# Antibody Fv mutants against an actinomycete anti-sigma factor antagonist

The target is an anti-sigma factor antagonist from Actinomycetes, possibly a single domain of the protein.

Target sequence: MSPLTTTHHATATGPVLRVGGDLDYEHAPALREHVERVVLTPGQCLTVDLSDLQFCDSSGITALLAARRHTQAAGAALVLAHVPANTLRILAIVGLDQVFTIHPGSGTV

Starting Fv: VH: EVQLVESGGGLVQPGGSLRLSCAASGFTFSSYFMSWVRQAPGKGLEWVSLIRASNGRTYYADSVKGRFTISRDNSKNTLYLQMNSLRAEDTAVYYCARDRSPYWPRAFDVWGQGTLVTVSS VL: DIQMTQSPSSLSASVGDRVTITCQASQDILIFLNWYQQKPGKAPKLLIYDASNLHTGVPSRFSGSGSGTDFTFTISSLQPEDIATYYCQQSFSTISTFGQGTKVEIK

Computed backbone of the complex, before any changes:
Amino acid sequence: MSPLTTTHHATATGPVLRVGGDLDYEHAPALREHVERVVLTPGQCLTVDLSDLQFCDSSGITALLAARRHTQAAGAALVLAHVPANTLRILAIVGLDQVFTIHPGSGTV
Amino acid sequence: EVQLVESGGGLVQPGGSLRLSCAASGFTFSSYFMSWVRQAPGKGLEWVSLIRASNGRTYYADSVKGRFTISRDNSKNTLYLQMNSLRAEDTAVYYCARDRSPYWPRAFDVWGQGTLVTVSS
Amino acid sequence: DIQMTQSPSSLSASVGDRVTITCQASQDILIFLNWYQQKPGKAPKLLIYDASNLHTGVPSRFSGSGSGTDFTFTISSLQPEDIATYYCQQSFSTISTFGQGTKVEIK
């Protein structure tokens, strides 16, 4: 079993949520629950770091959309970072690469 | 030619066990997600189980979870389905199916001819 | 689980007729809906993937459309060799499900 891992930490521009493992039907609710616990203030940016993401299906993408709606309701923005090639391919197929703000590189090591 | 050939079907009593095999040829077996799909006589299609290509993670329909085990041997290009605690409602033709893409979306682009499993007293 | 409901469960049409089959998902599945053809005594064949893309070698008289929860499969001009049962299947979730099937016959 490849459990989903989620952790977050604060930065000067807002929280960074690191998501690893399998983001699929079984684990998508855990991501939604974690995002609800992230403290966001208007004008901040939640960065979702996907560098450790190993698998993502359509249920996972729907959970990312829910996270985006949550951050928007808080008056904040959501950015996806280090999106794996397979996940980016799926986003492009459904046209969601134009809906999400996607960081082109890592901006980190 | 891309081929999938199932074997191991037969008549078995309720509570019994059976192991199905699916021999793959004509493609790089280790690169593809693989599924079992079944069809009860006169009924529609029901997905049973999926195994991922790389790390061998497995997924099951609720109707078979805890009783069936999907596995693969990439060195033999063979997919397996171990079926335990069989019930009458498991009676079906079992198809081996290749996922269209080693990634996503999952669509079954190659199917075997199926093997019949009959669970009856 | 995501429930897939096909309509109609069966139909009869004449050669040359336009045939339409619908499939409804119990939740939003984006475009991750596939269509299969199964002739009597044979394994299913993939016709359409991701709602609207024809699989290699599939005749252009077959088409698919839709997104979200409502999907449509069309045979623009029914041919005798199209007698079969047609299934939709969602691949949105790793726990995949099929519709109950639509049997197509020639009058």

The site combines loop residues (Asp22, Asp24, Phe55, Cys56, Asp57) with helical ones (Tyr25, Ser58, Ser59, Ile61, Thr62, Asn86, Arg89, Ile90, Ile93, Val94). Binder residues are marked HC or LC for heavy or light chain, and unmarked residues are the target's. Numbering is sequential along each chain.

Nothing here is measured: the structures are predicted, and each outcome reflects a score computed from them. Every mutant is built on and compared with the reference, the best design so far.

## 1. HC P102D + HC W104T + LC I95V

Predicted binding is reduced, and the starting Fv remains the reference. In that design, HC Trp104 in CDR-H3 rests against Asp57, Ser58, Ile61 and Ile90, while HC Pro102 and LC Ile95 make no steady target contact. The mutant has no reliable pose, and the three effects cannot be separated.

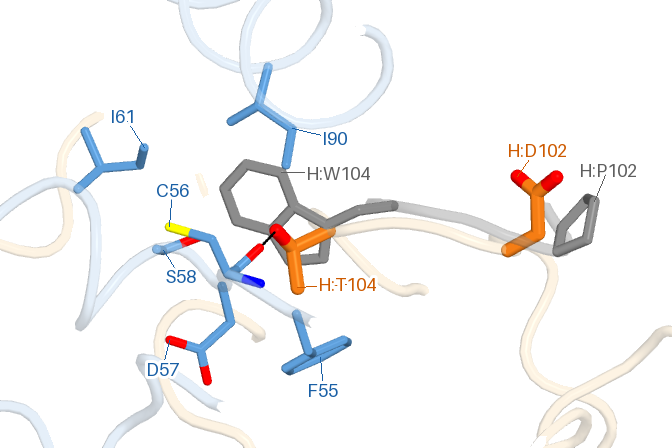
HC W104T and HC P102D near Asp57, Ser58, Ile61 and Ile90, with old side chains gray, new ones orange and target residues blue. Here and below, any dashes link polar atoms that lie close in one sampled model; only those that persist from model to model count as bonds in the text.

## 2. LC F92N

Predicted binding is essentially unchanged, so the reference stays. LC Phe92 in CDR-L3 packs against Ser58, Ser59 and Thr62. Asparagine instead hydrogen-bonds with both serines, largely through backbone atoms, and LC Thr94 loses its packing on Asp57. The polar gains may simply offset the lost packing.

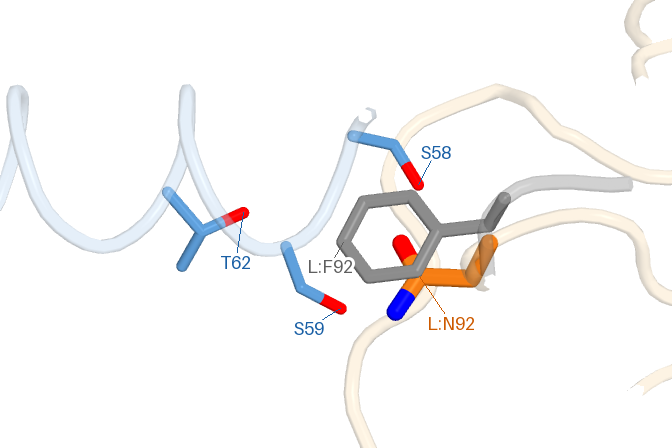
LC F92N beside Ser58, Ser59 and Thr62.

## 3. HC P102D

Made alone, this change improves predicted binding and gives a new reference. Neither residue at this CDR-H3 position touches the target steadily, so the contacts do not explain the gain. Removing proline may let the loop adopt a more suitable shape.

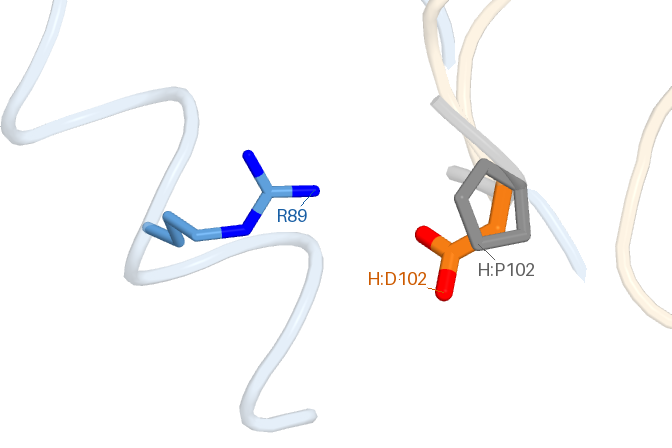
HC P102D with target Arg89.

## 4. HC D102S + LC I31P + LC F92I

This mutant is far inferior by the score and is dropped. In the reference, LC Ile31 in CDR-L1 touches Val94, LC Phe92 lies on Ser58 and Ser59, and HC Asp102 has no steady partner. No dependable pose emerges for the mutant. Proline could distort CDR-L1 and isoleucine could fit the serines poorly, but neither is tested alone.

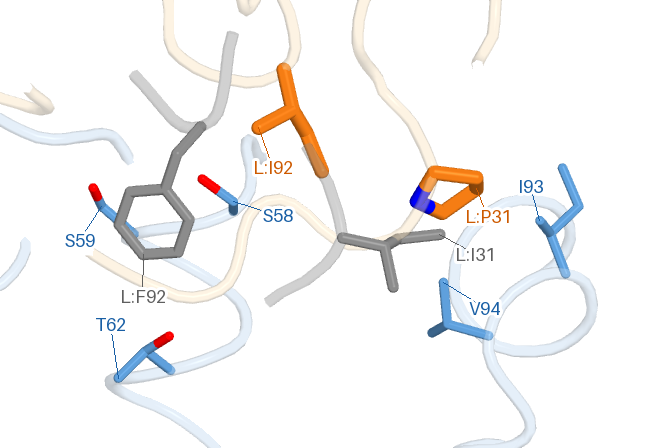
LC F92I and LC I31P near Ser58, Ser59, Thr62, Ile93 and Val94.

## 5. LC F92H

Histidine improves predicted binding greatly, and the mutant becomes the reference. LC Phe92 packs on Ser58 and Ser59, with a backbone hydrogen bond to Ser58. LC His92 keeps the packing, pairs backbone to backbone with both serines and makes a further hydrogen bond to Ser58. Elsewhere, LC Gln27 engages Tyr25 and LC Phe32 reaches Ile93, while HC Trp104 leaves Ile61. A polar ring seems to combine what phenylalanine and asparagine offer separately.

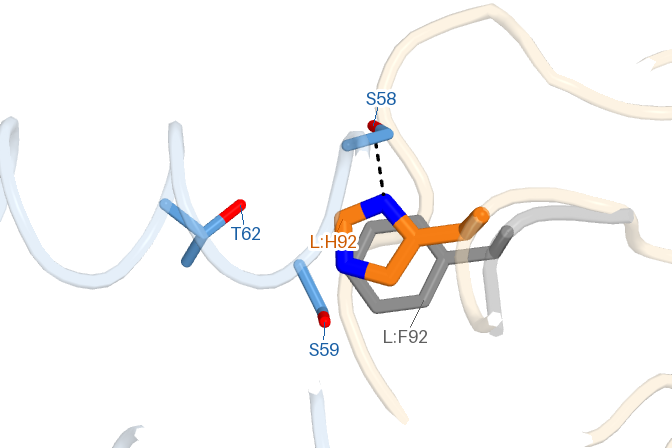
LC F92H beside Ser58, Ser59 and Thr62.

## 6. LC T94D

Aspartate reduces predicted binding and is not kept. LC Thr94 in CDR-L3 hydrogen-bonds to Asp57, whereas LC Asp94 puts a negative charge close to both Asp24 and Asp57. LC His92 also loses its backbone pairing with Ser58. Repulsion probably outweighs the new salt bridges from HC Arg52 to Asp24 and HC Asp102 to Arg89.

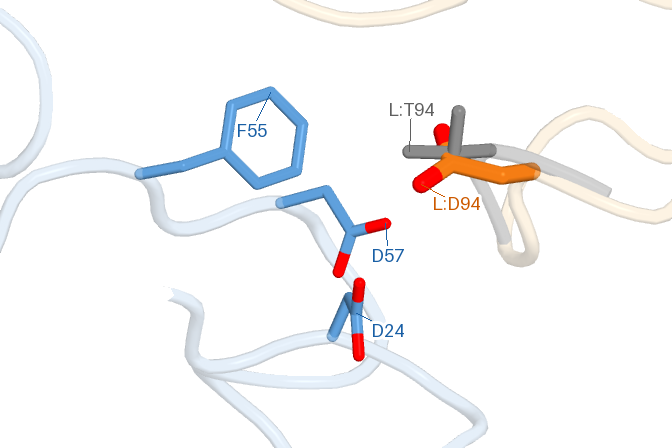
LC T94D near Asp24, Phe55 and Asp57.

## 7. HC R100M + LC H92F + LC T94S

The combination is inferior by the score, and the reference holds. HC position 100 makes no steady contact either way, and LC Ser94 preserves the hydrogen bonds to Asp57. LC Phe92 adds packing on Tyr25 and Thr62 but gives up histidine's hydrogen bonds to Ser58. Given mutant 5, this reversion is the likeliest cause, though it is not isolated here.

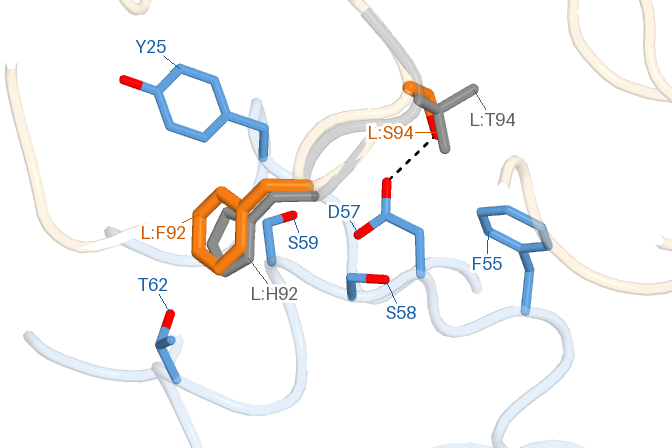
LC H92F and LC T94S near Tyr25, Asp57, Ser58, Ser59 and Thr62.

## 8. HC T58S + HC W104V + LC T94S

Predicted binding is improved, and all three changes enter the reference. HC Trp104 lies on Phe55, Ile90 and Ile93, while the smaller HC Val104 sits against Asp57 and Ile90. LC Ser94 retains threonine's bonds to Asp57, and HC position 58 in CDR-H2 stays out of steady contact. HC Tyr59 gains a hydrogen bond to Asp24, and HC Asp102 a salt bridge to Arg89. Less bulk may let the loops settle better, but the credit belongs to the set.

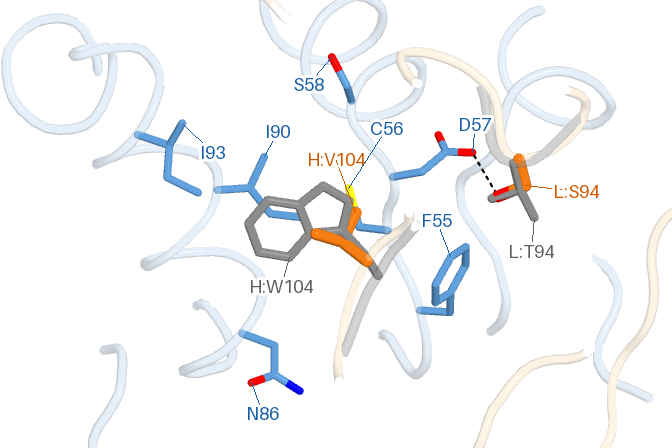
HC W104V and LC T94S near Phe55, Asp57, Ile90 and Ile93.

## 9. HC R57Y + HC Y103Q + HC R106Y

These changes reduce predicted binding and are discarded. In CDR-H2, HC Tyr57 touches Met1 in place of arginine's salt bridge to Asp22. In CDR-H3, HC Gln103 keeps tyrosine's contacts with Asn86 and Arg89 but loses Ile90, and HC Tyr106 meets Phe55 and Asp57 where arginine met Ile93. HC Val104 loses its packing and HC Asp102 its salt bridge, so several losses could contribute.

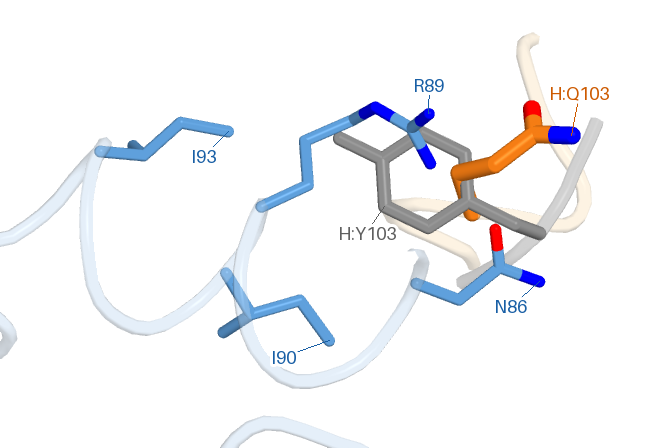
HC Y103Q near Asn86, Arg89, Ile90 and Ile93.

## 10. HC D102E

Glutamate leaves predicted binding about level and is not adopted. The longer acid loses aspartate's salt bridge to Arg89 and finds no steady partner, while HC Arg57 gains bridges to Asp24 and Glu26. Either these compensate or the Arg89 pairing matters little.

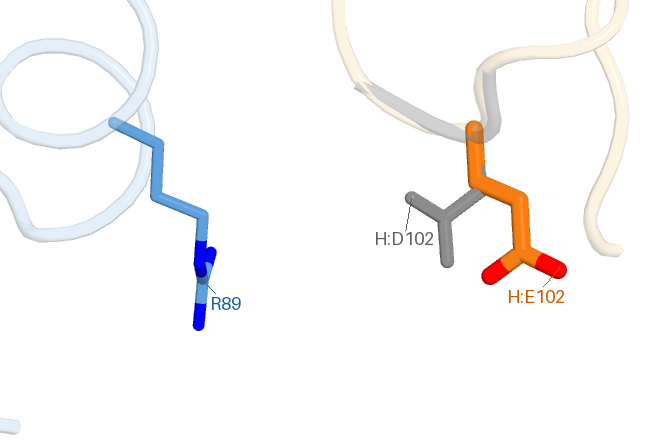
HC D102E with target Arg89.

## 11. HC D102K

With lysine, predicted binding is again essentially unchanged, and HC Asp102 stays. The Arg89 salt bridge disappears and nothing replaces it. Since even charge reversal is tolerated, the gain in mutant 3 more plausibly comes from removing proline than from adding an acid.

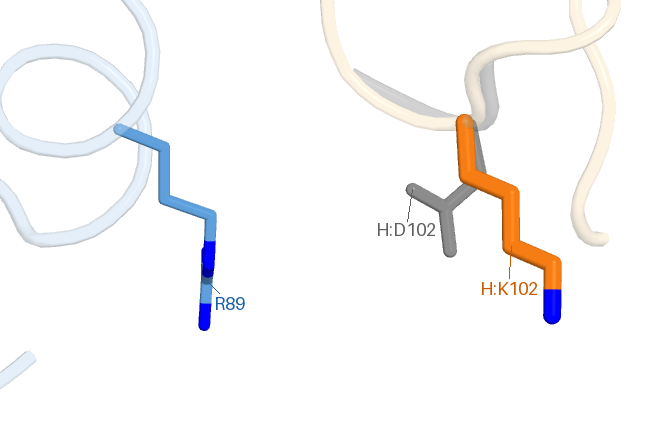
HC D102K with target Arg89.

## 12. HC R106L

The score barely moves, and the reference is retained. HC Arg106 leans on Ile93, which leucine only grazes, and HC Arg57 adds bridges to Asp24 and Glu26. Neither the charge nor the close packing of HC Arg106 appears essential.

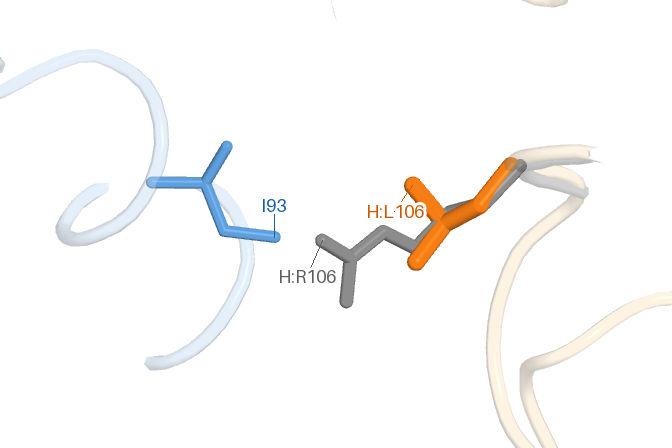
HC R106L beside Ile93.

## 13. LC S93K

Predicted binding is sharply reduced, so serine stays. Both residues touch Tyr25 from CDR-L3, but with lysine, LC Ile2 loses its packing on that tyrosine and LC Gln27 its hydrogen bond to it. The bridge from HC Asp102 to Arg89 also goes, although HC Arg57 gains Asp24 and Glu26. The long, charged side chain may crowd the light chain's fit around Tyr25.

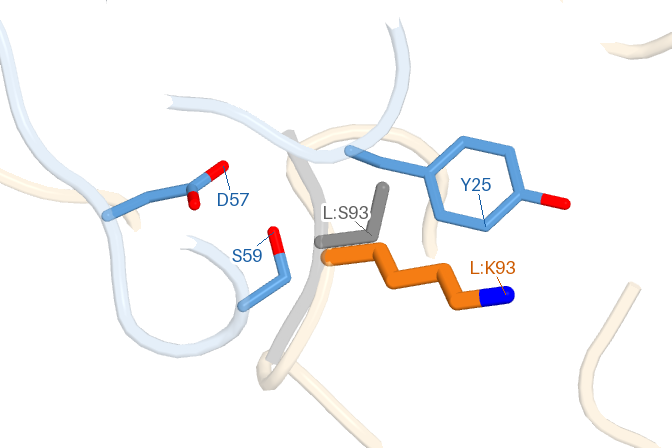
LC S93K near Tyr25, Asp57 and Ser59.

## 14. LC S94V

Valine is inferior by the score and is not carried forward. It packs on Phe55 and Asp57 and keeps the backbone hydrogen bond to Asp57, but lacks the hydroxyl for serine's other bond. HC Tyr59 also loses Asp24, and HC Pro105 loses Phe55. Together with mutant 6, this suggests that Asp57 is best met by a neutral hydrogen-bond donor.

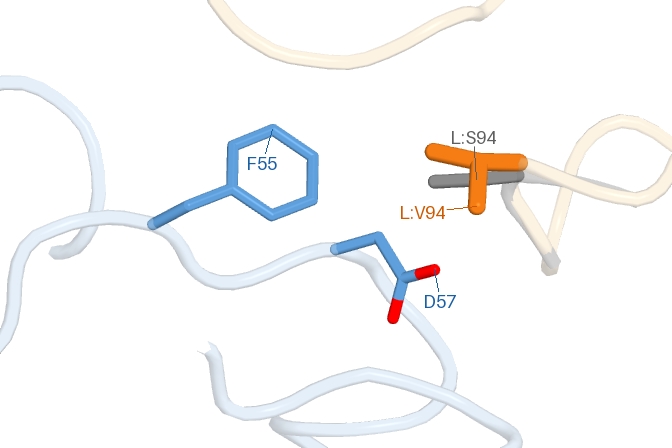
LC S94V beside Phe55 and Asp57.

## 15. HC V104T

Predicted binding is practically unchanged, and valine remains. Threonine keeps the contact with Ile90 but not with Asp57, and HC Pro105 leaves Phe55. The similar branched shape seems sufficient, even with a hydroxyl replacing a methyl group.

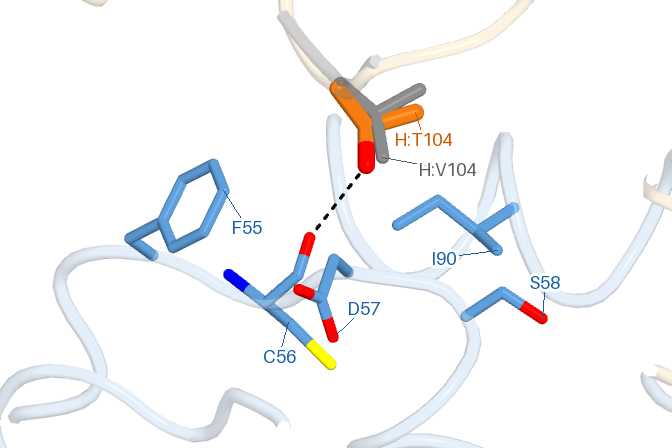
HC V104T near Phe55, Asp57 and Ile90.

## 16. LC F32W

The mutant is about equal by the score, leaving the reference in place. Like phenylalanine, LC Trp32 in CDR-L1 covers Ser58, Ile93 and Val94. It adds a hydrogen bond to Ser58, while LC Leu30 loses Val94. Either aromatic ring appears to suit this largely hydrophobic patch.

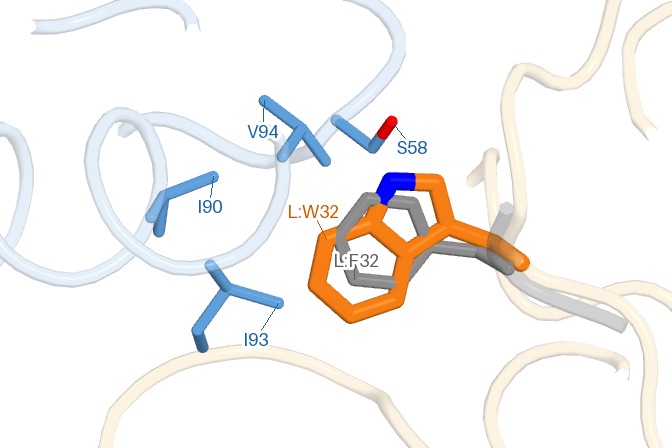
LC F32W against Ser58, Ile90, Ile93 and Val94.

## 17. HC R57L + HC Y103E + HC R106I

Predicted binding is greatly reduced, and the mutant is set aside. The changes remove the arginine paired with Asp22, the tyrosine spanning Asn86, Arg89 and Ile90, and the arginine on Ile93. No trustworthy pose shows what replaces those contacts. As HC position 106 tolerates leucine, the other two changes are the stronger suspects.

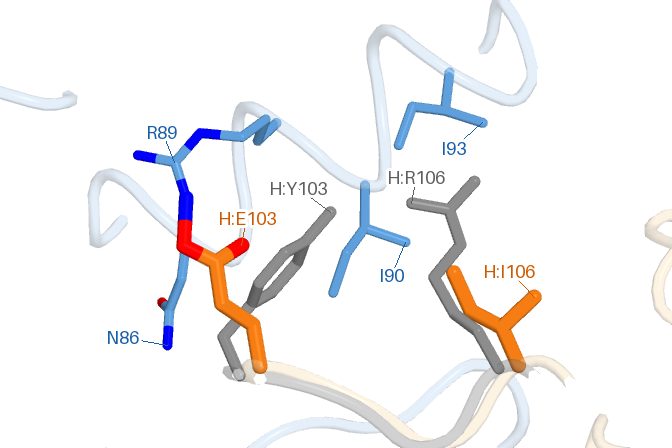
HC Y103E and HC R106I near Asn86, Arg89, Ile90 and Ile93.

## 18. HC R57V

Valine alone reduces predicted binding, so arginine is kept. The salt bridge to Asp22 gives way to glancing contact with Met1 and Asp22. HC Tyr59 picks up Met1, and HC Pro105 loses Phe55. This acidic edge seems to favor a long, positive side chain, consistent with mutants 9 and 17.

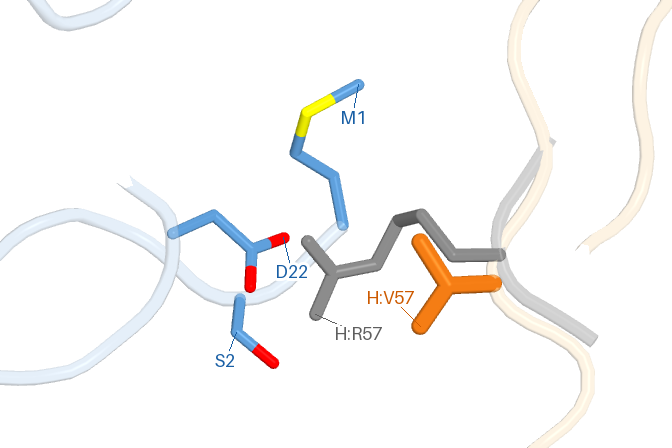
HC R57V near Met1, Ser2 and Asp22.

## The final design

The best design is mutant 8, which differs from the start by HC T58S + HC P102D + HC W104V + LC F92H + LC T94S. Its predicted binding is greatly improved over the starting Fv, and its interface is modelled with confidence.

Final Fv: VH: EVQLVESGGGLVQPGGSLRLSCAASGFTFSSYFMSWVRQAPGKGLEWVSLIRASNGRSYYADSVKGRFTISRDNSKNTLYLQMNSLRAEDTAVYYCARDRSDYVPRAFDVWGQGTLVTVSS VL: DIQMTQSPSSLSASVGDRVTITCQASQDILIFLNWYQQKPGKAPKLLIYDASNLHTGVPSRFSGSGSGTDFTFTISSLQPEDIATYYCQQSHSSISTFGQGTKVEIK

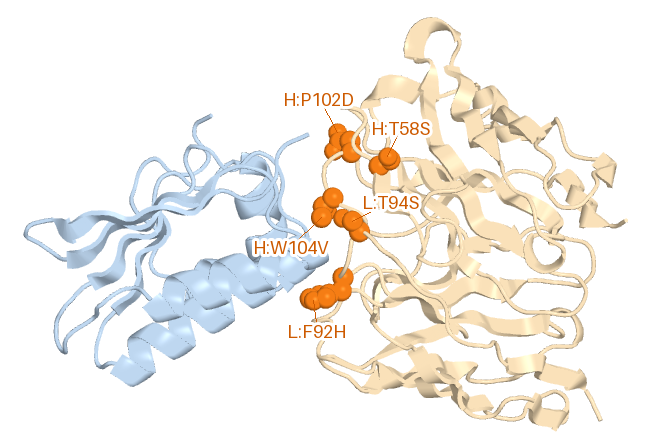
The whole final complex, with the target pale blue, the binder pale orange and side chains that differ from the start as orange spheres.

## What this target wants

The predictions favor a closely fitted, polar CDR-L3: histidine at LC 92 against Ser58 and Ser59, a small serine at LC 93 beside Tyr25, and serine or threonine at LC 94 for Asp57. They also favor arginine at HC 57, which joins HC Arg52 in pairing with Asp22.

Around this core, the modelled interface uses HC Phe33 on Phe55, HC Tyr103 across Asn86, Arg89 and Ile90, and an aromatic at LC 32 over Ile93 and Val94. Valine or threonine suffices at HC 104. HC 102 accepts either charge, and HC 106 accepts leucine.

The predictions argue against proline at HC 102, lysine at LC 93, aspartate or valine at LC 94, and loss of the positive side chain at HC 57.